The target is a cupin: MQCVELNPVGNFDPWEQKMIDELFHQEISPSLGGRLVFENESVKLWDIKLIPGERIPFRKHFTNFSCVCTTGGLTLTRSGNGKISMVKINPGDTEYFEFEGKNHIYDLENIGEESILINILEYKKNNIGKQLLFSD

The starting nanobody, numbered sequentially along its chain: QVQLQESGGGLVQPGGSLRLSCAASGSTSSILVRGWYRQTPGNQRELVATIIPGDRTFYADSLKGRFTISRENAENTVYLQMNSLKPEDTAIYYCKYVQFLDNQPPEDYWGQGTQVTVSS

Structure prediction before any mutation:
């Protein structure tokens, strides 16, 4: 996976107004996006397909997750802090993202010529202290 | 190895126009990011404009509407059209290309720069 910064943190000068409006003037979803394929007490599995030009709007996330991109692709990602990056993804690239107690807001846009397929395994927060049950 | 050559700089009066060109030679496969930067004495290079696949462009806000980055379809050439030039646009203008090769970090390549001088 190869990443190039196109715009630094704190600089909104080159941003399109509609992206600024979405980030600052609209409600931002806590969902990672895509189609929910599986869920249990520990994990959610998401399936994302992005056709060329398609964009996942800004999402804020509060969980650890891993992802694999089976197709590879070329993407643009904007961060809520102003940073814009281009990311070239090789087929089979896998990443783990750890929530470090900070909200982080990103979008994801397919700027390549081929569809991008991403599977996300989201790890649920532990609620053991709330559910001390021994039978049913 | 990628070598970059800028051209099109020079002396121009305020309100005038210039078109900068940057041609790449050498091993030019997988160049996905192309841009222009400028530098005045005693300051860091600042971004002017960037172009990426799909002809998407990014400009410094102070230059909106006056400068246009474009690329030639067939070759590794990028252009900067500069209109309504002002004395504060006087700088050395550098092109930058970024190459994406397998199993290594992206590599930056810089031209030697071309002088643009705007004075009456």
């Amino acid at each position: 996976m190869q990443c190039v910064e196109l715009n630094p943190v704190g600089n909104f000068d080159p941003w399109e107004q509609k992206m600024i409006d979405e980030l600052f003037h609209q409600e931002i979803s806590p969902s990672l996006g895509g189609r929910l394929v599986f869920e249990n007490e520990s994990v959610k599995l998401w399936d994302i397909k992005l056709i060329p030009g398609e964009r996942i709007p800004f999402r804020k996330h509060f969980t650890n997750f891993s992802c694999v991109c089976t197709t590879g692709g070329l993407t643009l990602t904007r961060s809520g802090n102003g940073k814009i990056s281009m990311v070239k993804i090789n087929p089979g690239d896998t990443e783990y993202f750890e929530f470090e107690g900070k909200n982080h807001i990103y979008d994801l846009e397919n700027i390549g010529e081929e569809s991008i397929l991403i599977n996300i395994l989201e790890y649920k927060k532990n609620n053991i202290g709330k559910q001390l049950l021994f039978s049913d | 190895q990628v070598q970059l050559q800028e051209s099109g700089g020079g002396l121009v009066q305020p309100g005038g126009s210039l078109r900068l060109s940057c041609a790449a030679s050498g091993s030019t496969s997988s160049i996905l990011v192309r841009g222009w930067y400028r530098q005045t004495p005693g300051n860091q290079r600042e971004l002017v404009a960037t172009i990426i696949p799909g002809d998407r462009t990014f400009y410094a806000d102070s230059l909106k509407g006056r400068f246009t980055i474009s690329r030639e379809n067939a070759e590794n050439t990028v252009y900067l059209q500069m209109n309504s030039l002002k004395p504060e646009d006087t700088a050395i203008y550098y092109c930058k290309y970024v190459q994406f090769l397998d199993n290594q970090p992206p590599e930056d390549y810089w031209g030697q720069g071309t002088q643009v001088t705007v004075s009456s």

All structures and binding outcomes here are computed predictions, not measurements.

The binder's Phe58, in CDR2, rests against the target's Leu6, Pro14, Leu76 and Ile84. How does F58Y alter recognition of the target?

Prediction: Recognition worsens, so the starting design remains the incumbent, the best so far. Tyrosine loses target Leu76, and its hydroxyl may be awkward in this nonpolar patch.

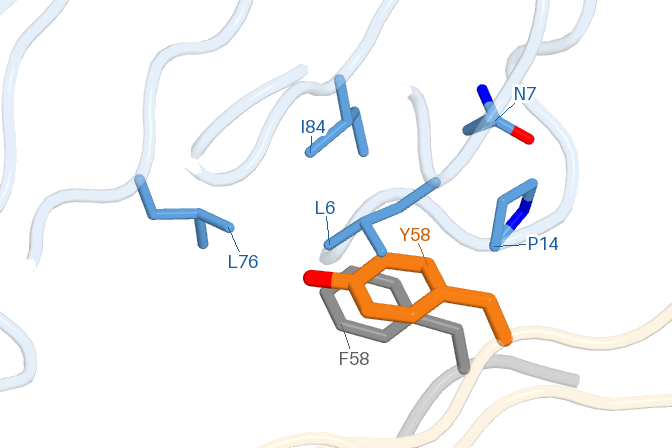
F58Y beside target Leu6, Pro14, Leu76 and Ile84, with the old side chain gray, the new one orange and target residues blue. The close-ups each come from a single predicted structure, whose polar contacts are dashed; the discussion ignores those that don't recur across predictions.

In CDR3, the binder's Phe100 lies across target Gln2, Val4, Met86 and Lys88. For the F100N variant, in which direction does binding move, if any?

Prediction: Sharply downward, and the incumbent stays. Asparagine makes only a backbone hydrogen bond to target Lys88. A small polar group probably cannot replace the ring's hydrophobic cover.

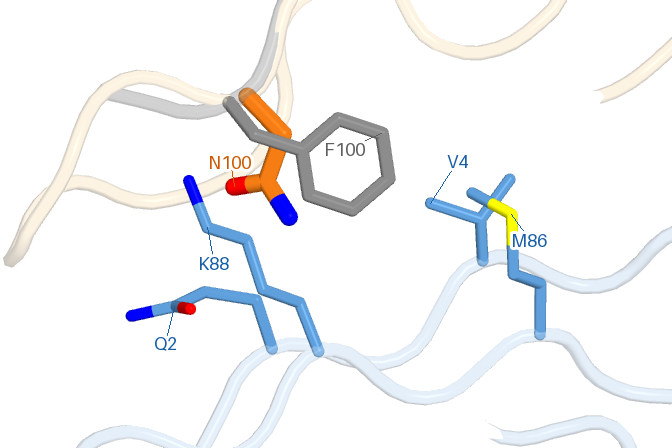
F100N with target Gln2, Val4, Met86 and Lys88.

The binder's Asp55, in CDR2, has no lasting target contact, while Gln104, in CDR3, forms a backbone hydrogen bond to target Gln2. Does D55N/Q104E raise, lower or preserve binding?

Prediction: It roughly preserves it, and neither edit is kept. Asn55 stays out of contact and Glu104 retains the bond, which presumably depends little on the side chain.

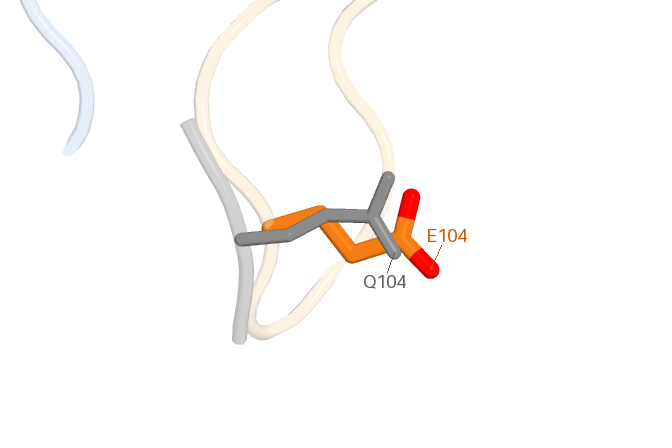
Q104E, with no target residue near enough to be drawn.

The binder's Val98, in CDR3, grazes target Val4, while Phe100 covers Gln2, Val4, Met86 and Lys88. What does V98I/F100S do to affinity?

Prediction: It lowers it greatly, so the incumbent holds. The variant cannot be placed reliably on the target, leaving no contacts to interpret. Losing the ring is a plausible cause, but V98I may contribute.

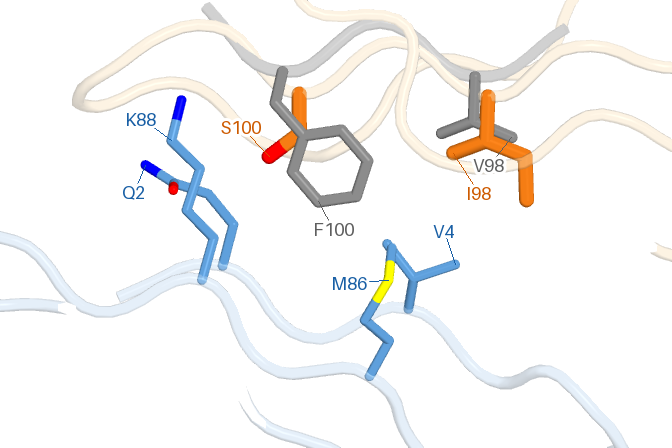
V98I/F100S with target Gln2, Val4, Met86 and Lys88.

The binder's Gly54, in CDR2, has no persistent target contact, and Pro106, in CDR3, touches target Gln2 and Val4. Does G54R/P106I push affinity up or down?

Prediction: Up, and this variant becomes the incumbent. Arg54 reaches target Gly53 and Ile111, Ile106 keeps proline's partners, and binder Leu32 gains target Leu74. The broader interface may explain the gain, though neither edit can be credited alone.

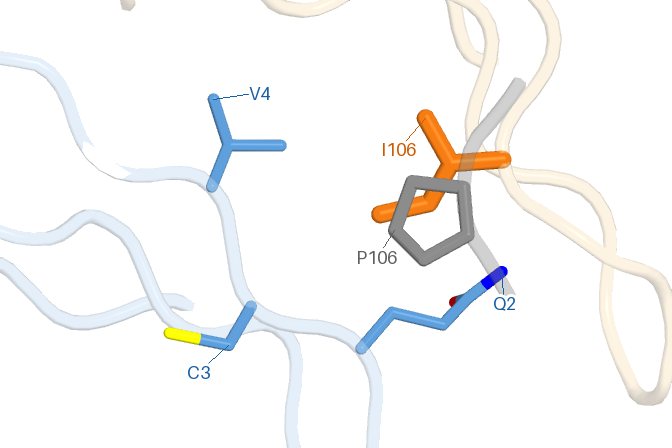
P106I with target Gln2, Cys3 and Val4.

The binder's Thr50, in CDR2, only brushes target Leu6. How does T50H affect recognition?

Prediction: Recognition improves, and His50 joins the incumbent. Histidine lies against target Leu6 and hydrogen bonds to its backbone. This double role apparently outweighs the loss of binder Arg54's contact with target Ile111 and binder Ile106's with target Val4.

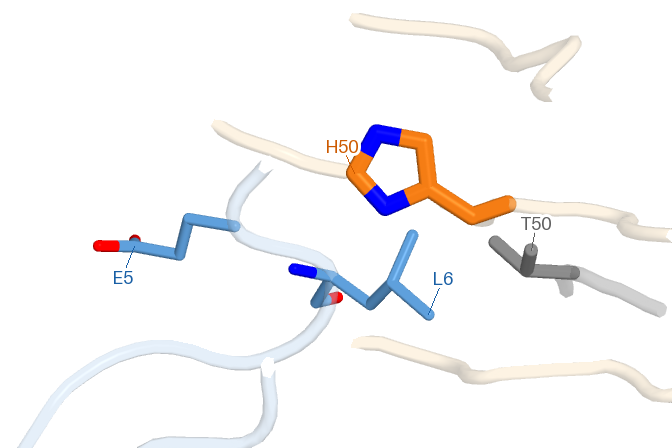
T50H with target Glu5 and Leu6.

In CDR1, the binder's Val33 nestles against target Val4, Leu6 and Met86. Which way, if either, does binding shift for the V33W variant?

Prediction: Downward, so valine stays. Tryptophan merely skims the same residues, although binder Arg54 regains target Ile111. The indole is probably too bulky to settle where valine fits.

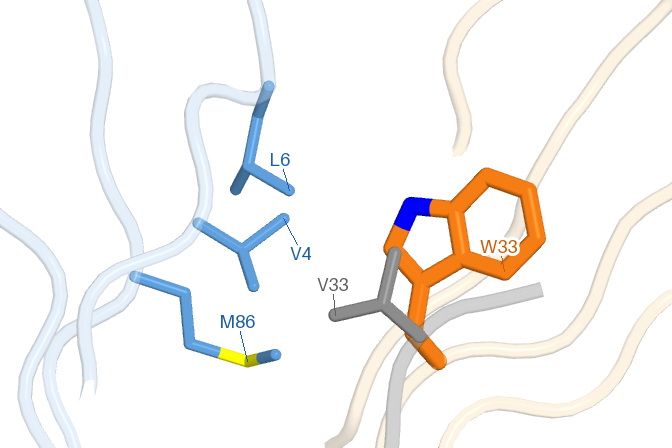
V33W with target Val4, Leu6 and Met86.

The binder's Leu32, in CDR1, touches target Met86 and Lys88, and Leu101, in CDR3, makes a backbone hydrogen bond to target Gln2. Is binding raised, lowered or preserved by L32K/L101Y?

Prediction: It is lowered, and both edits are dropped. Lys32 meets target Leu74 and Met86, while Tyr101's backbone bond goes to Lys88. Binder Phe100 also trades target Gln2 for Leu74. Either a charge on nonpolar surface or a shifted CDR3 could be responsible.

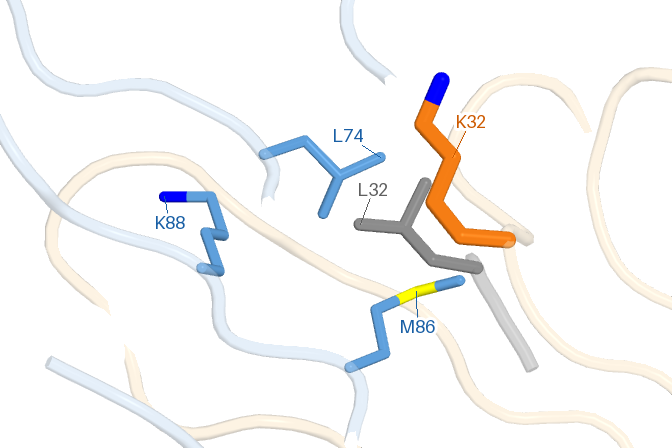
L32K with target Leu74, Met86 and Lys88.

The binder's Phe100 spans target Gln2, Val4, Met86 and Lys88, and its Ile106 touches Gln2. What happens to affinity with F100Y/I106L?

Prediction: It falls steeply, and the incumbent stands. Leu106 still touches target Gln2, but Tyr100 gives up Val4 and Met86 and hydrogen bonds to Asn90. Binder Leu101 loses its bond to target Gln2, and binder Asp102 its salt bridge with target Lys88. The hydroxyl may draw the loop out of place, although the edits' effects cannot be separated.

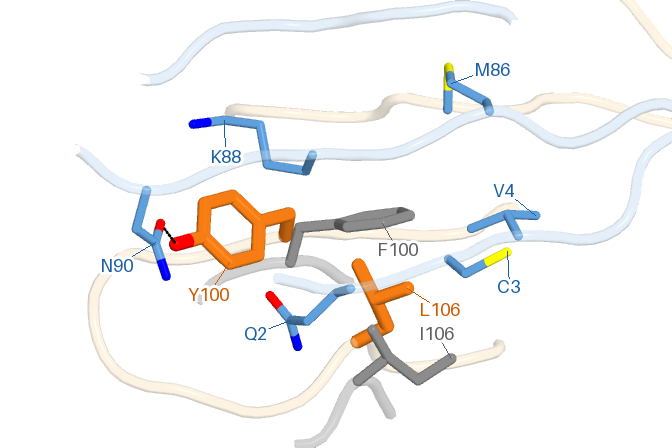
F100Y/I106L with target Gln2, Val4, Met86, Lys88 and Asn90.

In the incumbent, binder Phe58 leans on target Leu6 and Ile84. Would you expect F58P to move affinity up or down?

Prediction: Far down, so phenylalanine stays. Proline only grazes target Pro14. It probably leaves the hydrophobic patch uncovered and may also distort the binder's backbone.

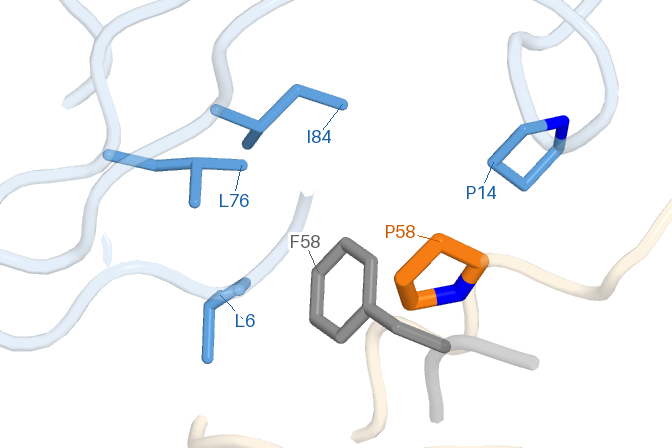
F58P with target Leu6, Pro14, Leu76 and Ile84.

The binder's Asn103, in CDR3, makes glancing contact with target Asn90. How does N103Y change recognition?

Prediction: Recognition improves, and Tyr103 enters the incumbent. It rests on target Asn90, makes a backbone hydrogen bond to it, and bonds to the backbone of Pro91. Binder Phe58 and Ile106 also regain target Pro14 and Val4, respectively. A ring tipped with a hydroxyl seems suited to this loop, which offers both surface and polar partners.

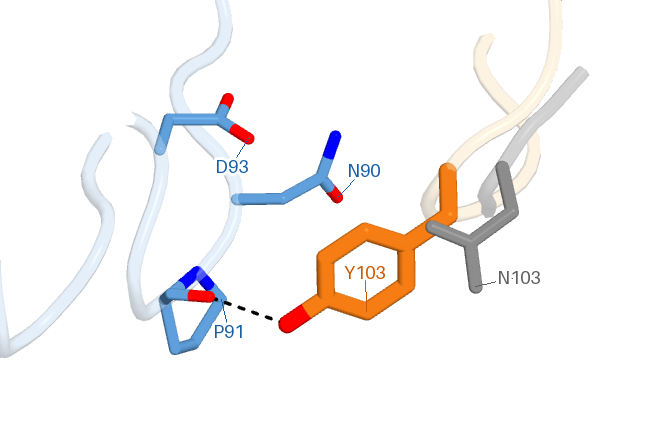
N103Y with target Asn90, Pro91 and Asp93.

The binder's Ile52, in CDR2, sits against target Leu6 and Met86. What is the direction of any change in binding for the I52V variant?

Prediction: Downward, leaving the incumbent in place. Valine keeps the same partners, but contacts shift elsewhere: binder Arg54 loses a hydrogen bond to target Gly112, and binder Phe58 and Ile106 lose target Pro14 and Val4. The shorter side chain may seat the binder less snugly.

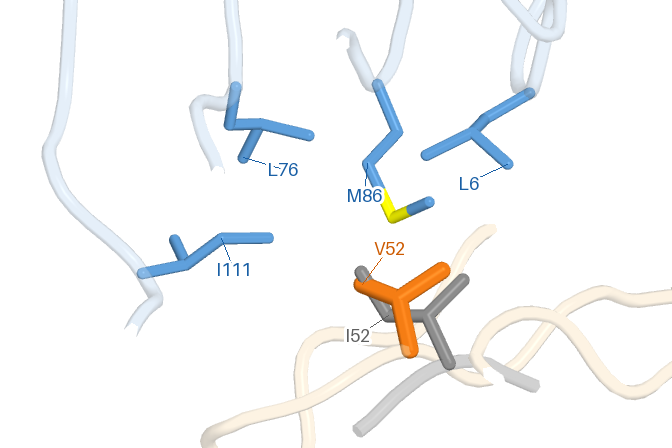
I52V with target Leu6, Leu76, Met86 and Ile111.

The binder's His50 touches target Leu6 and bonds to its backbone, while Arg54 bonds to the backbone of target Gly112. Does H50W/R54F raise, lower or preserve binding?

Prediction: It lowers it, and neither edit is kept. Trp50 still touches target Leu6, and Phe54 lies along Ile111, Gly112 and Glu113, but both hydrogen bonds vanish, as does binder Tyr59's to target Asn11. Added aromatic surface apparently fails to repay these losses, though each edit's share is unknown.

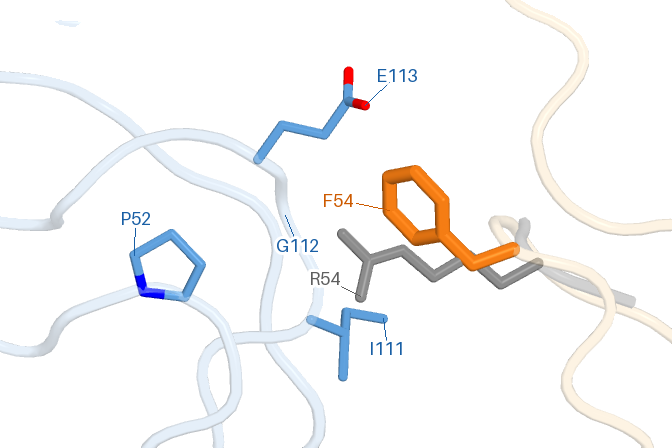
R54F with target Pro52, Ile111, Gly112 and Glu113.

The binder's Phe100 still covers target Gln2, Val4, Met86 and Lys88. What does F100L do to affinity?

Prediction: It leaves it about unchanged, and the incumbent keeps phenylalanine. Leucine loses only target Met86, while binder Leu32 picks up target Leu74. Hydrophobic bulk seems to matter more here than aromaticity.

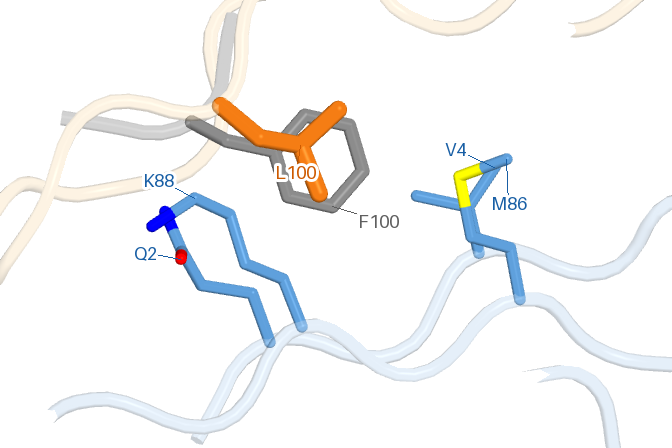
F100L with target Gln2, Val4, Met86 and Lys88.

The incumbent's Phe58 now contacts target Leu6, Pro14, Leu76 and Ile84. In this background, does F58Y push affinity up or down?

Prediction: Neither, it seems, and phenylalanine is retained. Tyrosine again loses target Leu76, so the contacts do not explain why it fares differently from before. Any cost of the hydroxyl appears to depend on the rest of the binder.

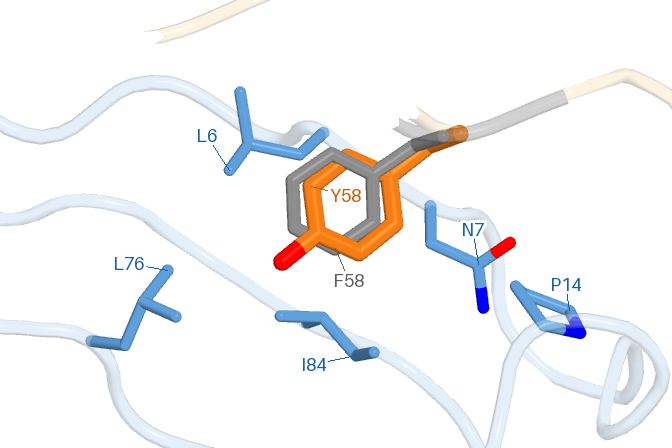
F58Y with target Leu6, Pro14, Leu76 and Ile84.

The binder's Leu32 rests on target Met86. How does L32I alter recognition?

Prediction: Recognition worsens greatly, so leucine stays. Isoleucine still touches target Met86, and binder Phe58 loses target Pro14, which hardly accounts for so large a drop. Branching nearer the backbone might disturb CDR1.

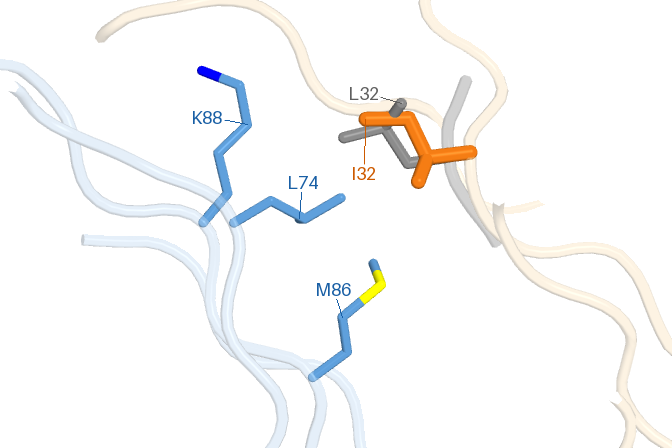
L32I with target Leu74, Met86 and Lys88.

The binder's Phe100 touches target Gln2, Val4, Met86 and Lys88, and Ile106 shares Gln2 and Val4. For the F100L/I106F variant, which way does binding go, if either?

Prediction: Steeply downward, and the incumbent is unchanged. Leu100 loses target Met86 and Phe106 loses Gln2, while binder Val33 and Phe58 lose target Val4 and Pro14. Since F100L alone is tolerated, the likely cause is the ring at 106, by itself or together with Leu100.

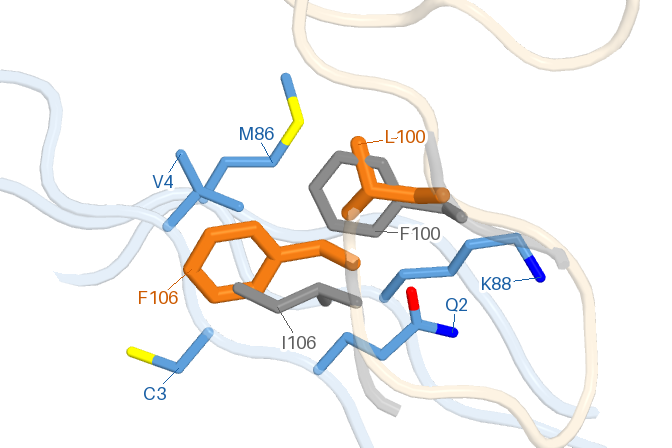
F100L/I106F with target Gln2, Cys3, Val4, Met86 and Lys88.

The best design carries T50H/G54R/N103Y/P106I. It has a confidently modelled interface and is predicted to bind far better than the starting nanobody.

Its sequence is: QVQLQESGGGLVQPGGSLRLSCAASGSTSSILVRGWYRQTPGNQRELVAHIIPRDRTFYADSLKGRFTISRENAENTVYLQMNSLKPEDTAIYYCKYVQFLDYQPIEDYWGQGTQVTVSS

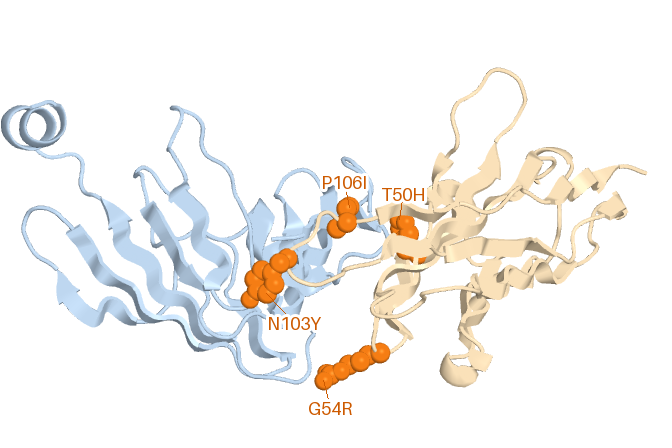
The whole final complex, with the target pale blue, the binder pale orange and the side chains that differ from the start as orange spheres.

The predictions favor well-fitted hydrophobic side chains over the target's strand residues Val4, Leu6, Leu76, Ile84 and Met86. On the binder, that means leucine at 32, compact valine at 33, isoleucine at 52, phenylalanine at 58 (tyrosine is tolerated in one background) and phenylalanine or leucine at 100.

Around this core, they favor side chains that hydrogen bond to the target's backbone: binder His50 to Leu6 and Tyr103 to Pro91. Binder Arg54, which bonds to target Gly112, and Ile106, against target Gln2 and Val4, are supported as a pair. The modelled interface also keeps CDR3 backbone bonds to target Gln2, and salt bridges from binder Arg56 to target Glu109 and binder Asp102 to target Lys88.

The predictions argue against small polar residues at binder position 100, proline at 58, tryptophan at 33, probably phenylalanine at 106, and exchanging His50 and Arg54 together for larger or less polar rings. Even the conservative edits L32I and I52V weaken predicted binding, suggesting that this surface demands the right shape as well as hydrophobicity.